Side-chain replacements in an antibody Fv modelled against toxin RelE

An arginine stands out on the C-terminal helix of toxin RelE from Pseudomonadota, where it places a positive charge between a run of leucines and a tyrosine. The site considered here includes this helix and a charged helix near the N-terminus, and the binder is an antibody Fv.

Target sequence: MQTIVELPEFIKRASNLLKDGEKASIINYLAFHPQAGDLIQGTGGIRKLRWSAQGKGKSGGVRVIYYYHNGCVPLFLLTVFGKGEKANISKSERNELSKLTELLLKRYGG

Starting heavy (VH) and light (VL) sequences: VH: QVQLVQSGAEVKKPGASVKVSCKASGYTFFVFGTNWVRQAPGQGLEWMGEILPFSSGKYYDEKFQGRVTMTRDTSISTAYMELSRLRSDDTAVYYCARDDLDMYRGLEYWGQGTTVTVSS VL: DIQMTQSPSFLSASVGDRVTITCRASQSIGYSLAWYQQKPEKAPKRLIYKASNLDSGVPSRFSGSGSGTEFTLTISSLQPEDFATYYCQQQEGFLPTFGQGTKLEIK

Folding the sequences together gives this model.
Amino acid sequence: MQTIVELPEFIKRASNLLKDGEKASIINYLAFHPQAGDLIQGTGGIRKLRWSAQGKGKSGGVRVIYYYHNGCVPLFLLTVFGKGEKANISKSERNELSKLTELLLKRYGG
Amino acid sequence: QVQLVQSGAEVKKPGASVKVSCKASGYTFFVFGTNWVRQAPGQGLEWMGEILPFSSGKYYDEKFQGRVTMTRDTSISTAYMELSRLRSDDTAVYYCARDDLDMYRGLEYWGQGTTVTVSS
Amino acid sequence: DIQMTQSPSFLSASVGDRVTITCRASQSIGYSLAWYQQKPEKAPKRLIYKASNLDSGVPSRFSGSGSGTEFTLTISSLQPEDFATYYCQQQEGFLPTFGQGTKLEIK
């Protein structure tokens, strides 16, 4: 069974960008479609999922950044961006994200 | 090995601004948030705000909204807190602190503190 | 915002005593509470996370309990190095507020 874990940035940003029903819908969708997001190269498995949502004081879609390894390790919700915020994750940021995925795998993985 | 090293003590006059730095080492700075907490003399801890790791999104206590700016420079692993329009009751020790990976665990590592004195 | 109220504000005790400090939340925070120790002129140090989990390197004489709105920190046999101020902090609310602190003095 796929476990979903929310990291601090996702919790804070989702509370501003999404209503509770929208967050639950994203979590449920990823529980059944963990590989739906586009893989971000050089991160060790971090993905970007585009989602259409009406958020707090924002309109349009969001992009959910998450880590999926397999069904035995929790799926980690890392952050979420609103429309027009950050467009891309830089190469240096991707390198730092691969260190995070390594840490998450060591702490929660088998 | 995790260290947060803050800039030195400051003495300011009312109406001035102060910018405190917090240099991180021993961890992947980009992937952890930085919180700022202050403590007036003889008083308790007061959470001021935070800057989030990926988006650099900033969240401040309403008490400081409009006077505080939190920034970071990931190329030198340094966070900053700037407080403007200083008053005598802003005299305090200012701490930076790193989030735990699980935010429900609180603040795992703390800087040594920076004393800011505001006096006429 | 979630208000955190500690009691007592000051506590005087002898080496070897059992000491209990209470923290109350204005609304349920589940288990999302940390305890910190702060010695004079030093930064706070986290002792306990999620109400009852000891941080690495914290002596076993420290323990935490509680859930919802009422929490306790217990020192089972007070040592001279435990002279400090103790704070709780909740992580459930959008703003992670601190209690006002409990200063523990050794008789």

All structures and binding effects here are computed predictions, and experiments might show otherwise. Residues are numbered sequentially along each chain, without an antibody numbering scheme. Each design is made from and compared with the template, meaning the best design so far.

Design 1. Where heavy F54Y/S55E is made, the binder's predicted affinity slips. These CDR-H2 replacements add a hydroxyl to an aromatic ring and put a negative charge beside it. Neither the starting Fv nor the variant can be placed reliably on the target, so contacts cannot explain the decline. The starting Fv remains the template.

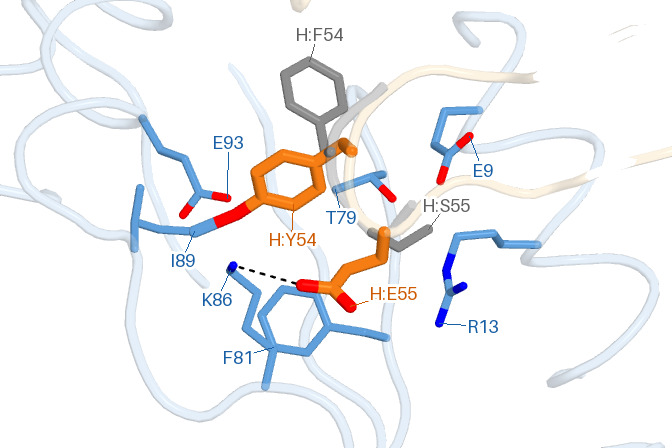
Heavy F54Y/S55E is shown near target Glu9, Arg13, Phe81 and Glu93, with old side chains in gray, new ones in orange and target residues in blue. In every panel, a dashed line is a polar contact in that particular model; the text counts only contacts that most of the models share.

Design 2. For the heavy S55G variant, the computed verdict is an impaired binder. Glycine removes the serine hydroxyl and gives the CDR-H2 backbone more freedom. Either change could be costly, but there is no dependable model of the complex before or after to tell them apart. The serine stays.

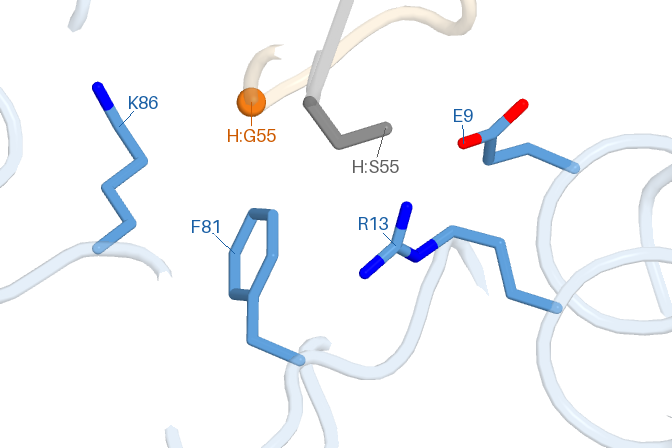
Heavy S55G is shown with target Glu9, Arg13, Phe81 and Lys86.

Design 3. Heavy Y59E is evaluated for its effect on binding, and the prediction is unfavorable. A broad aromatic side chain in CDR-H2 gives way to a flexible acidic one. The binding geometry is uncertain for both versions, so the cause remains open, and the template is unchanged.

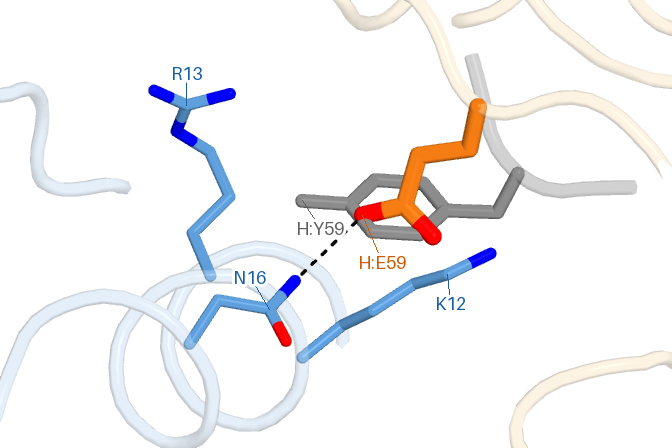
Heavy Y59E is shown with target Lys12, Arg13 and Asn16.

Design 4. Heavy S55F/Y59F is expected to lower affinity for the target. Both CDR-H2 positions lose a hydroxyl, and position 55 becomes much bulkier. Again no trustworthy complex emerges. Designs with glutamate, glycine and phenylalanine at heavy position 55 all fall behind, which may reflect a preference for serine, although only glycine is tested alone. Neither replacement is kept.

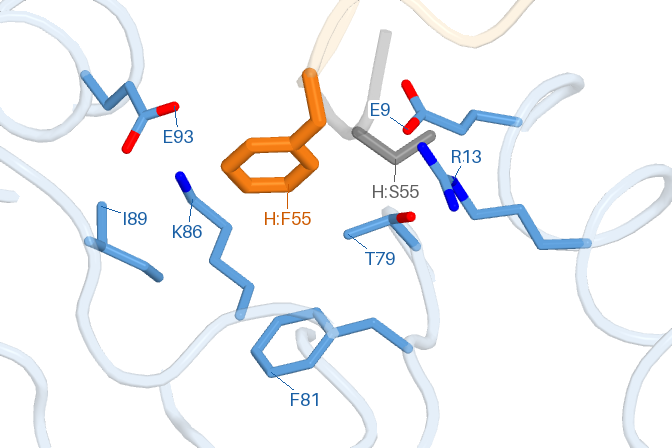
Heavy S55F is shown with target residues including Glu9, Arg13, Thr79 and Phe81.

Design 5. With light F94Y, modelled affinity falls. The replacement adds only a hydroxyl to a CDR-L3 ring, making its tip more polar. The Fv still has no well-defined position on the target, so no contact accounts for the result. The starting sequence continues as the template.

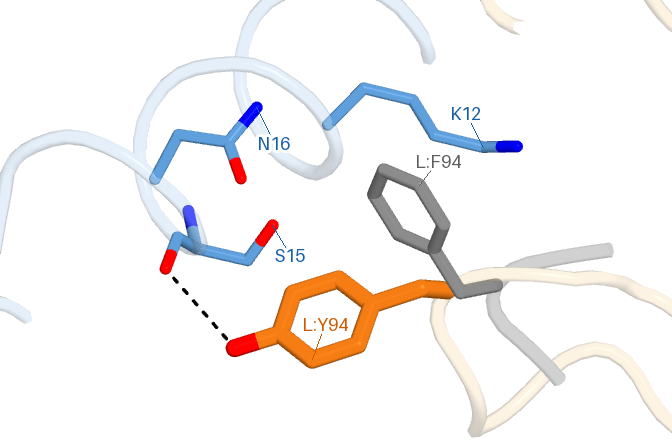
Light F94Y is shown with target Lys12, Ser15 and Asn16.

Design 6. The predicted verdict on heavy T28P is an improved binder. The Fv now takes up a credible position, in which heavy Pro28 of CDR-H1 rests against target Glu96, Lys99 and Leu103 on the C-terminal helix. Proline restricts the backbone and offers a compact nonpolar ring, so it may steady the loop while fitting against the leucine and the aliphatic stems of the charged residues. This design becomes the template.

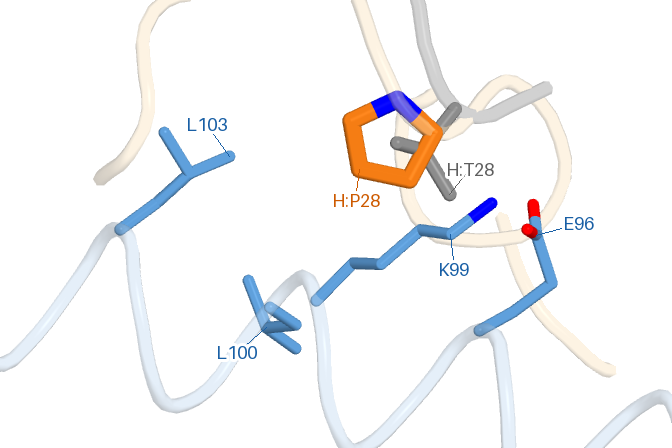
Heavy T28P is shown with target Glu96, Lys99, Leu100 and Leu103.

Design 7. Heavy M103Y is assessed for its effect on binding, and the computed call is neutral. In CDR-H3, the methionine lies against target Pro8 and Ile11. Tyrosine keeps both contacts, reaches target Lys12 and forms a backbone-to-backbone hydrogen bond with target Glu6. Heavy Asp99 and Asp102 also gain packing with target Pro8 and Val5, respectively. On the other helix, heavy Phe30 loses its backbone hydrogen bond to target Glu96, and heavy Val31 leaves that same residue. Target Arg107 loses contact with heavy Leu101 and comes near the like-charged heavy Arg98. Gains and losses appear to cancel, and the methionine is retained.

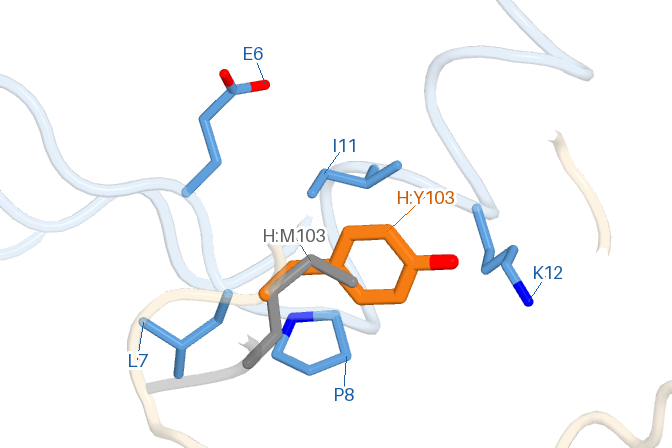
Heavy M103Y is shown with target Glu6, Leu7, Pro8, Ile11 and Lys12.

Design 8. Light F94D is expected to lower affinity sharply. In the template, light Phe94 lies against target Lys12 and makes a backbone hydrogen bond with it. With aspartate, the complex is no longer modelled reliably. Although an acid might seem a natural partner for lysine, this position probably needs nonpolar surface against the lysine's long stem, a reading that also fits the setback with the more polar tyrosine. The replacement is dropped.

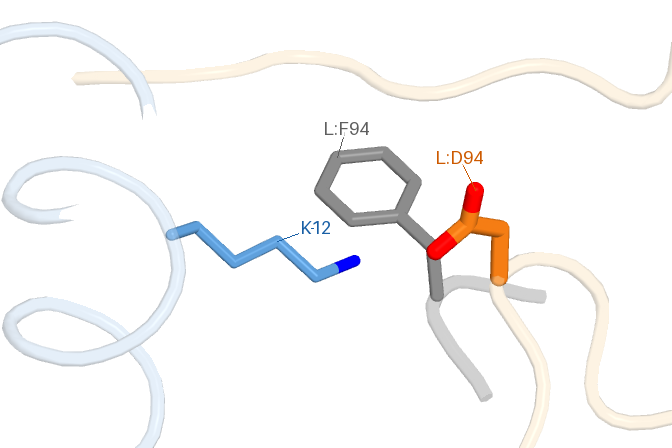
Light F94D is shown with target Lys12.

Design 9. Where heavy P28S/F30L is made, predicted affinity drops steeply. In the template's CDR-H1, the proline meets target Glu96, Lys99 and Leu103, while the phenylalanine covers target Glu93 and Glu96 and has a backbone hydrogen bond to the latter. The variant has no settled binding position. A looser loop, the missing aromatic ring or both could be responsible, and the template stands.

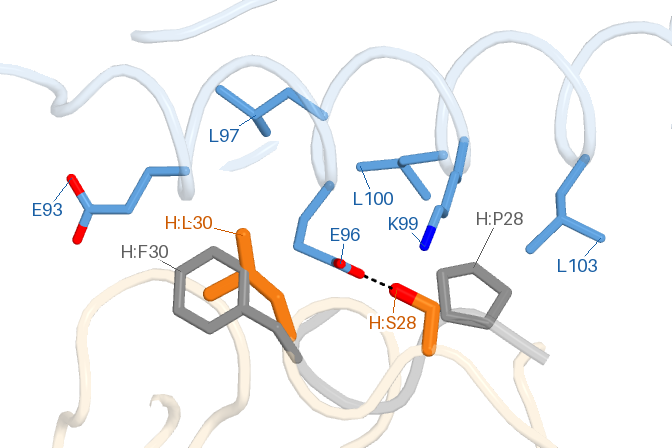
Heavy P28S/F30L is shown with target Glu93, Glu96, Leu97, Lys99, Leu100 and Leu103.

Design 10. For heavy D102N, the modelled verdict is a severely impaired binder. The CDR-H3 aspartate forms a hydrogen bond with target Tyr108, whereas the asparagine variant cannot be placed with confidence. Asparagine is similar in size and can also form hydrogen bonds, so the lost negative charge is the likely cause, especially with target Arg107 nearby. The aspartate is kept.

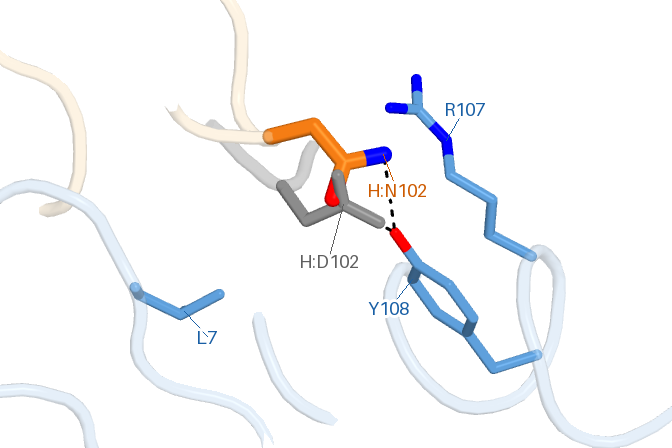
Heavy D102N is shown with target Leu7, Arg107 and Tyr108.

Design 11. Heavy F30H is evaluated, and the predicted effect on binding is strongly unfavorable. The phenylalanine sits against target Glu93 and Glu96, but the smaller, more polar histidine leaves no reliable complex. Together with the design containing leucine here, this suggests that the position needs a large nonpolar ring, even beside acidic residues. The template does not change.

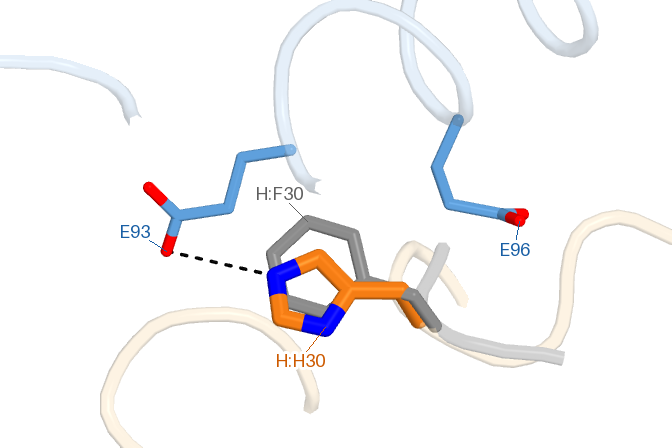
Heavy F30H is shown with target Glu93 and Glu96.

Design 12. Heavy G57S/L101F is expected to raise affinity greatly. In CDR-H2, the glycine has no persistent contact, whereas serine forms a hydrogen bond with target Arg13. In CDR-H3, phenylalanine keeps the leucine's contacts with target Leu103, Leu104 and Arg107 and extends to target Leu100, plausibly covering the leucine patch more fully. Neighboring heavy Asp102 gains a salt bridge with target Arg107 and packing against target Arg107 and Tyr108. Heavy Phe30 gives up its backbone hydrogen bond to target Glu96, and heavy Pro53 its packing with target Glu9. Neither replacement is tested alone, so the gain belongs to the pair, and both join heavy T28P in the new template.

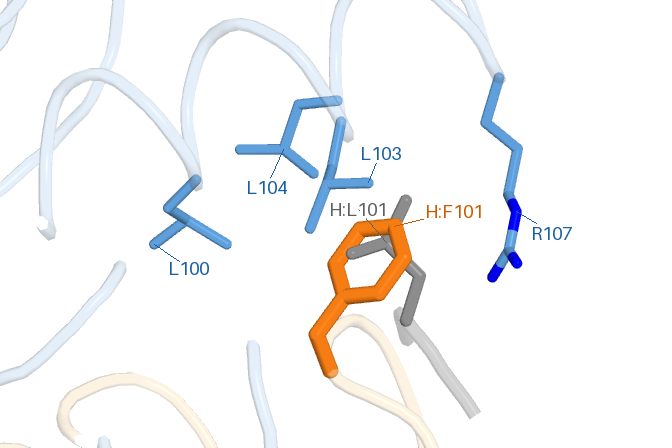
Heavy L101F is shown with target Leu100, Leu103, Leu104 and Arg107.

Design 13. With heavy P53E/light F94L, computed affinity falls far below that of the template. Heavy Pro53 in CDR-H2 only grazes target Glu9, while light Phe94 has packing and a backbone hydrogen bond with target Lys12. After the replacements, the binding geometry is unresolved. The new glutamate could repel target Glu9 or relax the loop, and leucine could cover the lysine less well, but these effects cannot be separated. Both replacements are discarded.

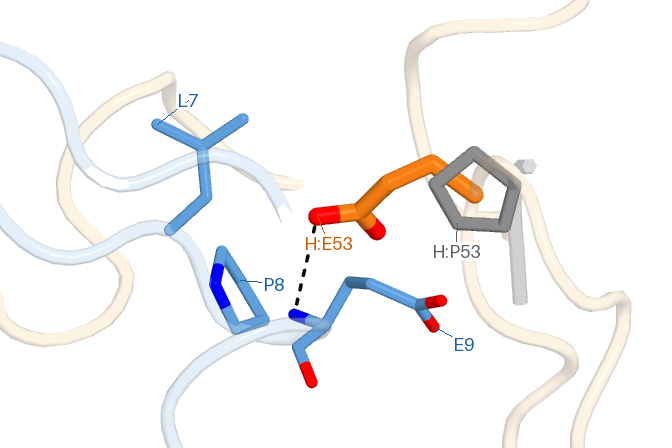
Heavy P53E is shown with target Leu7, Pro8 and Glu9.

Design 14. The verdict predicted for heavy D102E/Y104G is a weaker binder. Glutamate preserves the salt bridge with target Arg107 and the hydrogen bond with target Tyr108, but lacks the aspartate's packing against them. Glycine removes the CDR-H3 ring that lies on target Pro8 and Lys12. Heavy Pro28 and Phe30 pick up contacts with target Glu96, and heavy Pro53 with target Glu9, apparently without making up the difference. Lost packing at either replaced position may explain the decline, and the template is retained.

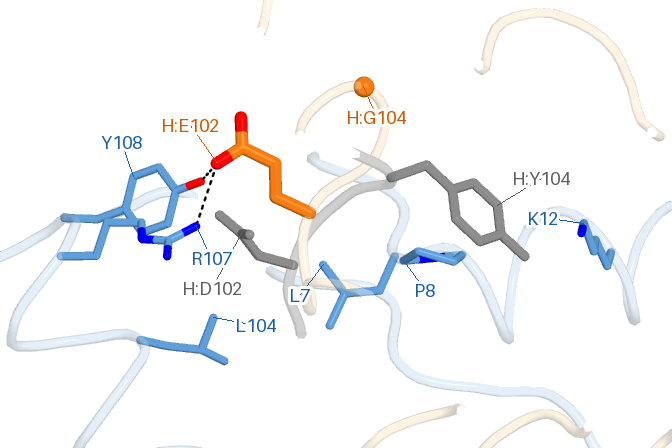
Heavy D102E/Y104G is shown with target Leu7, Pro8, Lys12, Leu104, Arg107 and Tyr108.

Design 15. Heavy F32L/D102V is assessed for binding, and the computed call is strongly unfavorable. In CDR-H1, leucine loses the phenylalanine's contact with target Leu103. In CDR-H3, valine keeps none of the aspartate's interactions with target Arg107 and Tyr108. Heavy Phe101 also parts from target Leu104 and Arg107, and heavy Tyr104 from target Pro8, although heavy Phe54 gains a backbone hydrogen bond with target Glu9. The result fits a need for an acid at heavy position 102, but F32L may contribute. Neither replacement is carried forward.

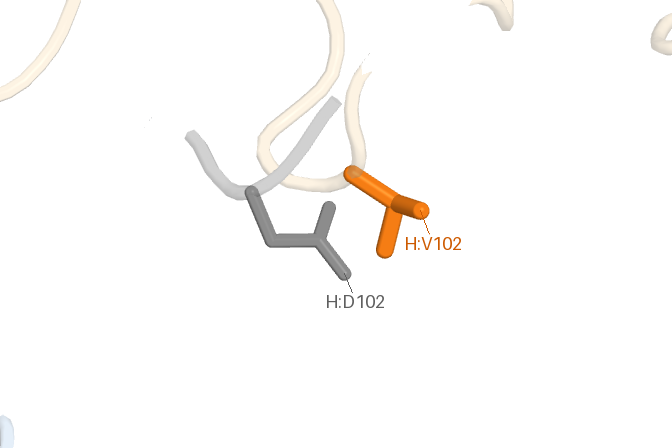
Heavy D102V is shown with the old binder laid onto the new pose and no target residue near enough to draw.

The best design overall is design 12, which carries heavy T28P/G57S/L101F. It is predicted to bind far better than the starting Fv, and its interface is modelled with moderate confidence.

Final sequences: VH: QVQLVQSGAEVKKPGASVKVSCKASGYPFFVFGTNWVRQAPGQGLEWMGEILPFSSSKYYDEKFQGRVTMTRDTSISTAYMELSRLRSDDTAVYYCARDDFDMYRGLEYWGQGTTVTVSS VL: DIQMTQSPSFLSASVGDRVTITCRASQSIGYSLAWYQQKPEKAPKRLIYKASNLDSGVPSRFSGSGSGTEFTLTISSLQPEDFATYYCQQQEGFLPTFGQGTKLEIK

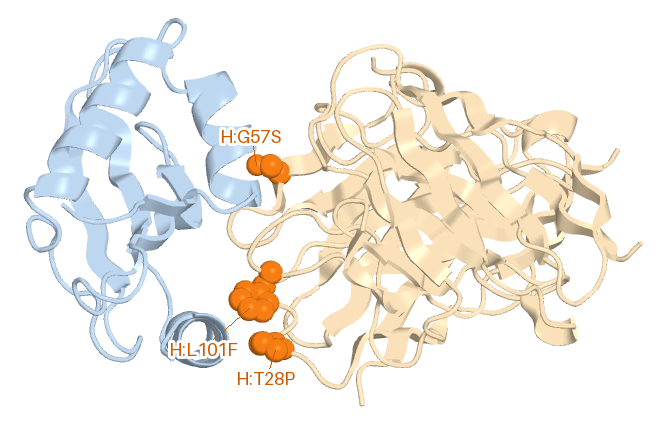
The whole final complex is shown with the target in pale blue, the binder in pale orange and the side chains that differ from the start as orange spheres.

Along the target's C-terminal helix, the predictions favor nonpolar rings: heavy Pro28 at target Lys99, heavy Phe30 over target Glu93 and Glu96, and heavy Phe32 and Phe101 on the leucine patch. At target Arg107 and Tyr108 they favor an acid, with aspartate at heavy position 102 the best supported. Heavy Asp100 also pairs with that arginine in the model, though it is untested.

On the N-terminal helix, the favored arrangement surrounds target Lys12 with heavy Tyr59, heavy Tyr104 and light Phe94, while heavy Glu50 supplies the countercharge. Small hydroxyl side chains appear to suit heavy positions 55 and 57, where serines form hydrogen bonds with target Glu9 and Arg13, respectively. Support for heavy Phe32, Ser57, Phe101 and Tyr104 comes only from paired replacements and modelled contacts. The predictions argue against neutralizing heavy Asp102, making heavy Phe30 or light Phe94 smaller or more polar, and trading an aromatic ring for an acid simply because a target lysine is close.